Editing a nanobody against 8-oxo-dGTP diphosphatase

The surface this nanobody covers on its target, an 8-oxo-dGTP diphosphatase from Acidobacteriota, spans several strands, part of a helix and neighbouring loops. All structures and binding effects described here come from computation rather than measurement.

Target sequence: MRCQEAALGLIQRDDGWFLQRRALDASILPGRWEFPGGKVEPGENPEAALLRELAEEVRWRPEVWRALPVLEAGGIRLHPFLCRGSGVPSTALAWGWFTLEEAARLPLPAPNHGLLARLAEGPC

Starting nanobody: EVQLVESGGGLVQPGRSLTLSCAASGFTIIAYIMGWYRQAPGKQRELVAAILIDLKMYADSVKGRFTISRDNAKNSIYLQMNSLRPEDTALYYCAAGKNFFEWDYWGQGTQVTVSS

Residues are numbered sequentially along each chain, not by an antibody scheme. Each step edits the incumbent, the best binder so far.

Problem: Tyr58 in CDR2 only grazes target Pro69. Is the Tyr58→Phe variant predicted to be the better binder?

Solution: No, it is predicted to be comparable, and the incumbent stays. Phe58 grazes the same proline, suggesting that the hydroxyl contributes little.

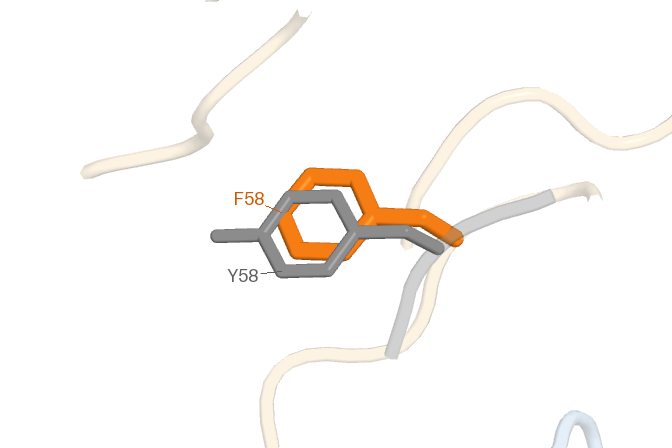
Tyr58→Phe, with the old side chain gray and the new one orange; target residues, blue in close-ups, are too distant to appear here. Only one of the repeated predictions is pictured each time, with dashes for its possible hydrogen bonds; some don't hold up in repeat predictions, and the text doesn't count them.

Problem: Ile33 in CDR1 rests against Leu100 on the target's helix. Does Ile33→Leu reduce affinity?

Solution: Yes, predicted affinity falls sharply. The variant cannot be placed reliably on the target, so no contacts explain the loss, though isoleucine's branching may matter.

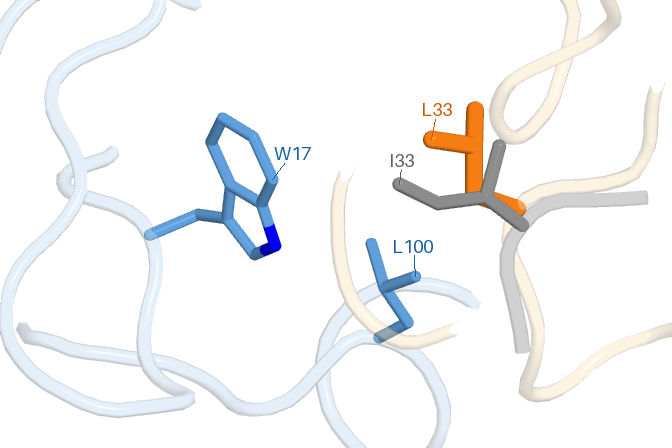
Ile33→Leu beside target Trp17 and Leu100.

Problem: Ile53 in CDR2 nestles against target Phe35, Leu100 and Ala103. Does Ile53→Leu affect binding?

Solution: It seems to: modelled binding weakens. Leu53 keeps those partners and adds target Ala104, while binder Leu52 trades target Leu10 for Leu100. The different branching may shift the loop into a poorer fit.

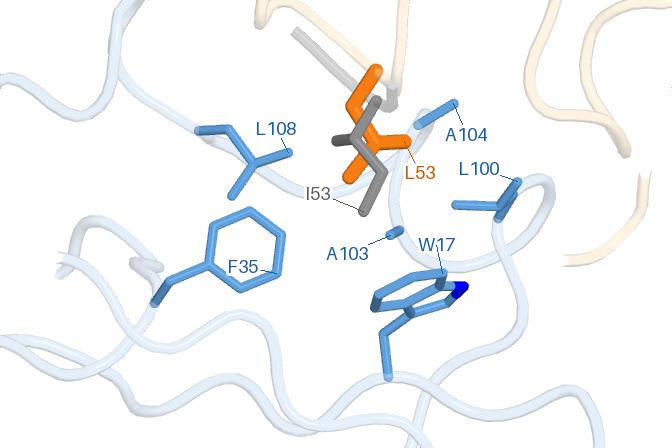
Ile53→Leu among target Phe35, Leu100, Ala103 and Ala104.

Problem: Phe101 in CDR3 lies against target Arg66 and Leu68. Should Phe101→Ser be avoided?

Solution: Yes, predicted binding drops. Ser101 hydrogen-bonds to target Arg66, but binder Lys98 and Asn99 lose their bonds to target Gln12, and binder Met57 leaves target Pro69. The ring probably helps seat CDR3.

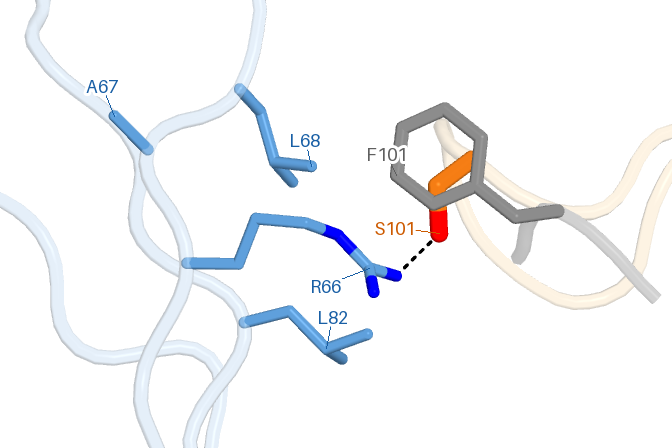
Phe101→Ser with target Arg66, Leu68 and Leu82.

Problem: Ala31 in CDR1 lightly brushes target Leu100 and Glu101. Is Ala31→Ser likely to harm binding?

Solution: Yes, it is predicted to be harmful. Ser31 hydrogen-bonds to target Glu101 and binder Ile33 reaches target Trp17, so the contacts do not explain the decline. Taking the hydroxyl out of water may cost more than its bond repays.

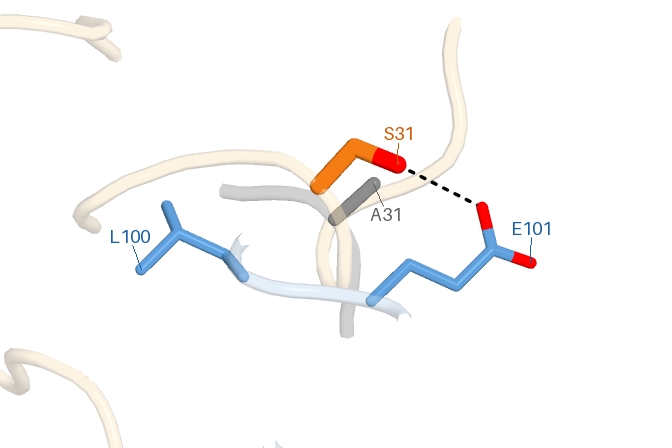
Ala31→Ser beside target Leu100 and Glu101.

Problem: Ile30 in CDR1 leans on target Glu101. Is the Ile30→Asn variant predicted to bind better?

Solution: No, it is predicted to be far worse. Asn30 contacts target Ala104 instead. A polar amide is presumably a poor substitute for hydrocarbon against this helix.

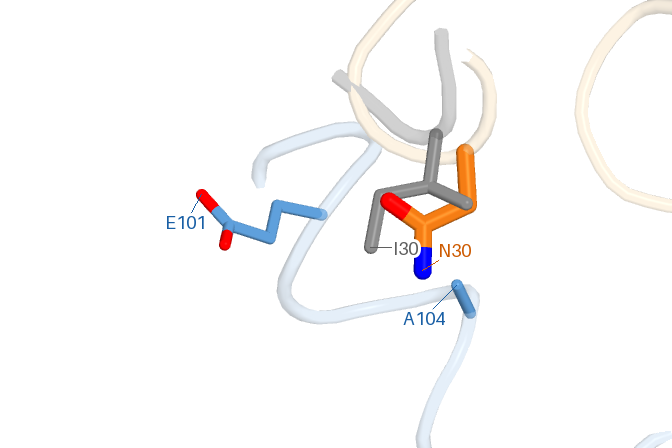
Ile30→Asn with target Glu101 and Ala104.

Problem: Phe100 in CDR3 presses against target Leu68. Does Phe100→Met reduce affinity?

Solution: Yes, computed affinity decreases. Met100 still meets that leucine and binder Phe101 gains target Leu82, but binder Asn99 loses its hydrogen bond to target Gln12. A flexible chain may support the loop less well than a ring.

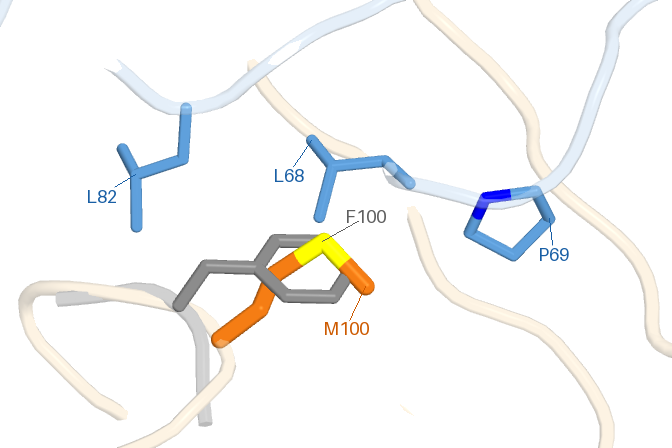
Phe100→Met near target Leu68, Pro69 and Leu82.

Problem: Lys56 in CDR2 makes only glancing contact with target Leu71. Does Lys56→Ile affect binding?

Solution: It seems to: predicted binding improves, and this variant becomes the incumbent. Ile56 sits against target Pro111, and its backbone hydrogen-bonds to target Asn112. Binder Asp54 gains a backbone-to-backbone bond with that asparagine, and binder Ile53 reaches target Leu108. Nonpolar contact with the proline ring likely settles CDR2 against this target loop.

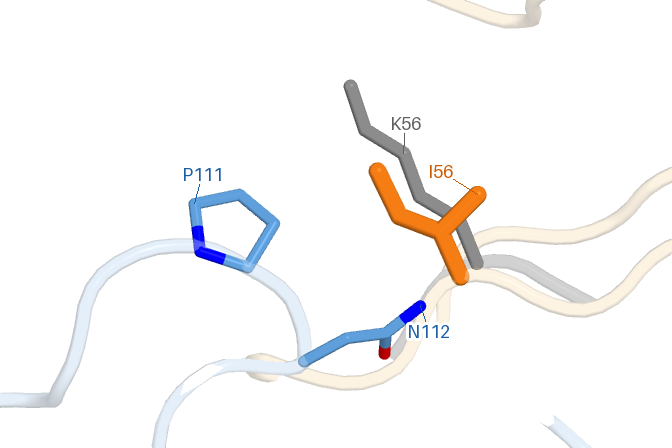
Lys56→Ile with target Pro111 and Asn112.

Problem: In the incumbent, now carrying Ile56, Ala31 still skims target Leu100 and Glu101. Should Ala31→Gly be avoided?

Solution: Yes, modelled binding drops. Gly31 skims the same residues and binder Ile33 gains target Trp17, which offers no clear cause. Glycine may leave CDR1 too flexible.

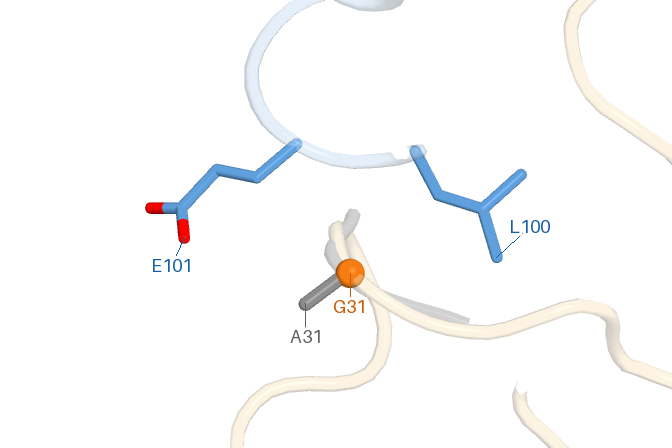
Ala31→Gly beside target Leu100 and Glu101.

Problem: Binder Ile56 contacts target Pro111 and bonds through its backbone to target Asn112. Is Ile56→Thr likely to be harmful?

Solution: Yes, binding is expected to suffer. Thr56 merely brushes target Leu71, as lysine does. Binder Ile53, Asp54 and Leu55 lose their respective contacts with target Leu108, Asn112 and Leu71. Threonine branches like isoleucine, so the larger nonpolar surface is probably what counts.

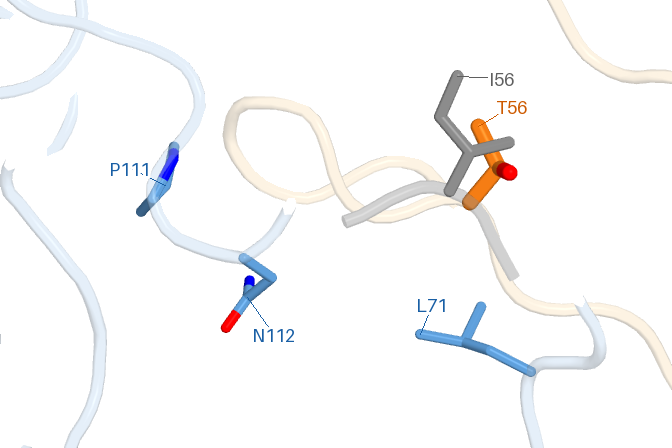
Ile56→Thr with target Leu71, Pro111 and Asn112.

Problem: Binder Phe100 rests on target Leu68. Is the Phe100→Asn variant predicted to be the better binder?

Solution: No, it is predicted to be much worse, and no dependable bound arrangement emerges. A small polar amide is plausibly ill suited to covering a leucine.

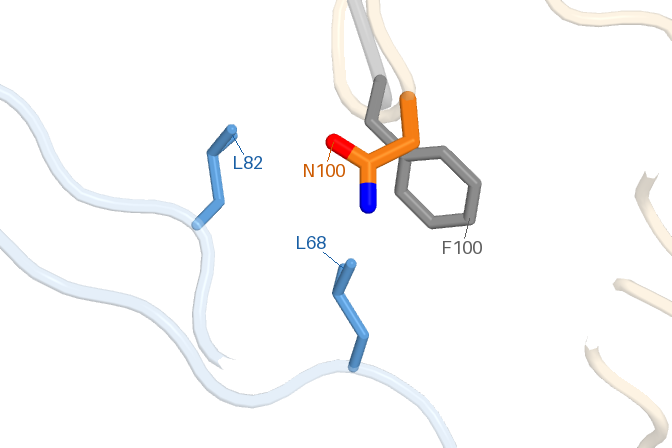
Phe100→Asn, overlaid on the incumbent's pose, near target Leu68 and Leu82.

Problem: At that same contact with target Leu68, does the binder edit Phe100→Val reduce affinity?

Solution: Yes, predicted affinity decreases, although Val100 keeps the contact. Together with methionine and asparagine, this suggests that nonpolar character limits the damage, while the broad ring fits best.

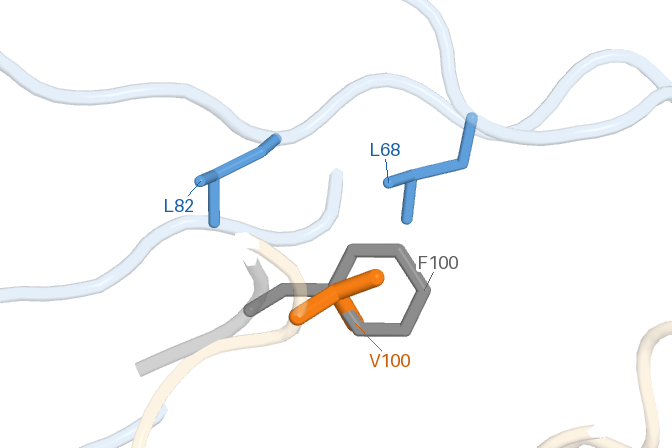
Phe100→Val near target Leu68 and Leu82.

Problem: Binder Ala31 sits at the fringe of target Leu100 and Glu101. Does Ala31→Ser affect binding now that the binder carries Ile56?

Solution: It seems to: computed binding weakens again. Ser31 once more hydrogen-bonds to target Glu101, so the change in CDR2 apparently does not make that bond worthwhile.

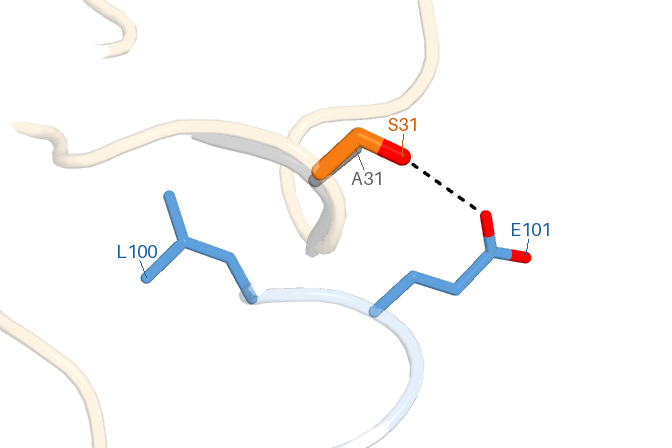
Ala31→Ser with target Leu100 and Glu101.

Problem: Lys98 in CDR3 hydrogen-bonds through its backbone to target Gln12. Should Lys98→Ile be avoided?

Solution: Yes, predicted binding drops steeply, and the binder's placement becomes uncertain. A backbone bond does not itself require lysine, but isoleucine's branching near the main chain may disturb the loop's shape.

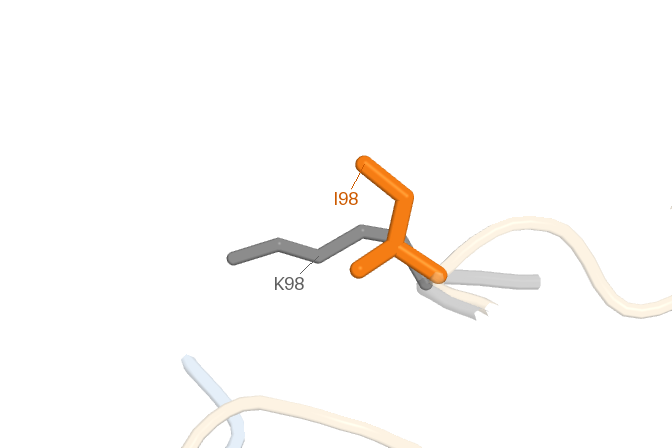
Lys98→Ile, overlaid on the incumbent's pose, with no target residue near enough to draw.

Problem: Asp54 in CDR2 shares a backbone-to-backbone hydrogen bond with target Asn112. Is Asp54→Tyr likely to harm binding?

Solution: No, it is predicted to be beneficial, and Tyr54 joins Ile56 in the incumbent. Tyr54 keeps the backbone bond, lies against target Glu34, Phe35, Leu108 and Pro109, and hydrogen-bonds to the backbone of that phenylalanine. The ring appears to fill a largely nonpolar space, and removing a negative charge near the glutamate may also help.

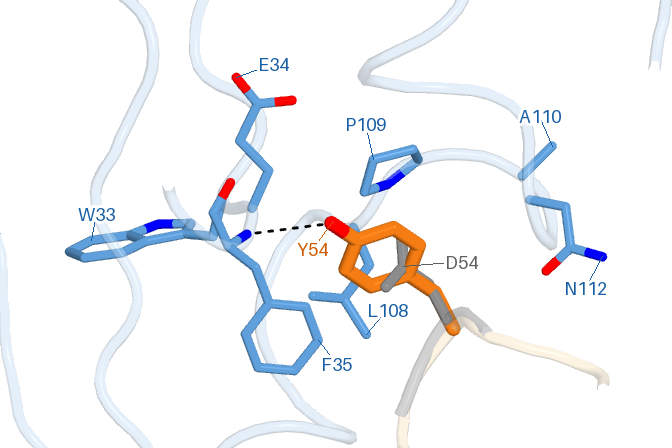
Asp54→Tyr among target Glu34, Phe35, Leu108, Pro109 and Asn112.

Problem: The new incumbent's Ala31 still has only faint contact with target Leu100 and Glu101. Is the Ala31→Leu variant predicted to bind better?

Solution: No, it is predicted to be far worse. Leu31 presses on target Glu101, but binder Ile30 loses that residue and binder Ile33 loses target Leu100. The added bulk probably props CDR1 away from the helix.

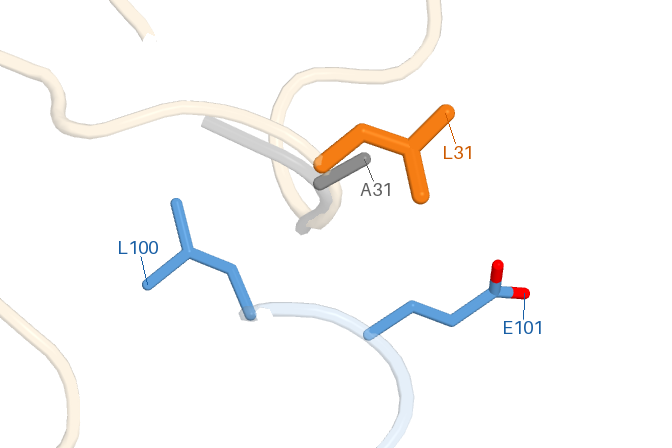
Ala31→Leu beside target Leu100 and Glu101.

Problem: Binder Phe101 now covers target Arg66, Leu68 and Leu82. Does Phe101→Val reduce affinity?

Solution: Yes, modelled affinity decreases. Val101 scarcely reaches target Arg66 and Leu82, and binder Asn99 loses its hydrogen bonds to target Gln12 and Arg84. Like serine, valine seems too small to hold CDR3 in place.

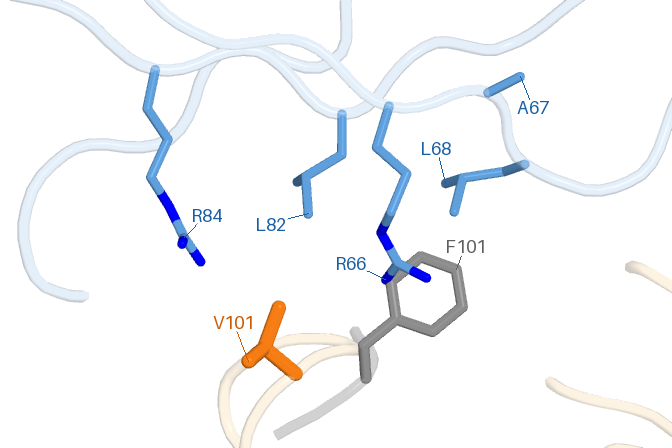
Phe101→Val with target Arg66, Leu68, Leu82 and Arg84.

The best design overall carries Lys56→Ile and Asp54→Tyr. It is predicted to bind better than the starting nanobody, and its interface is modelled with confidence.

Final sequence: EVQLVESGGGLVQPGRSLTLSCAASGFTIIAYIMGWYRQAPGKQRELVAAILIYLIMYADSVKGRFTISRDNAKNSIYLQMNSLRPEDTALYYCAAGKNFFEWDYWGQGTQVTVSS

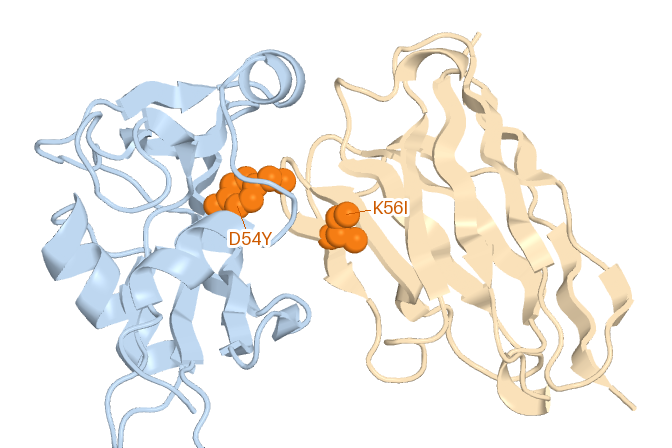
The final complex, with the target pale blue, the binder pale orange, and the side chains of binder Tyr54 and Ile56 as orange spheres.

Against this target, the predictions favor a largely nonpolar CDR2. They prefer tyrosine at binder position 54, reaching target Phe35 and Pro109, and isoleucine at 56, against target Pro111, with both backbones bonded to target Asn112. Binder position 53 does better with isoleucine than leucine. Binder Leu52, Leu55 and Met57 also cover nonpolar surface but are untested, while position 58 accepts tyrosine or phenylalanine.

In CDR3, the predictions favor aromatic rings at 100 and 101, around target Leu68, with binder Lys98 and Asn99 hydrogen-bonded to target Gln12. In CDR1, they favor isoleucines at 30 and 33 against the target's helix, and alanine at 31 over glycine, serine or leucine.

The edits most strongly disfavored are asparagine at binder position 30 or 100, leucine at 31 or 33, and isoleucine at 98. The predictions also discourage trading nonpolar side chains for a new hydrogen bond, since serine forms one at binder position 31 or 101 and modelled binding still weakens.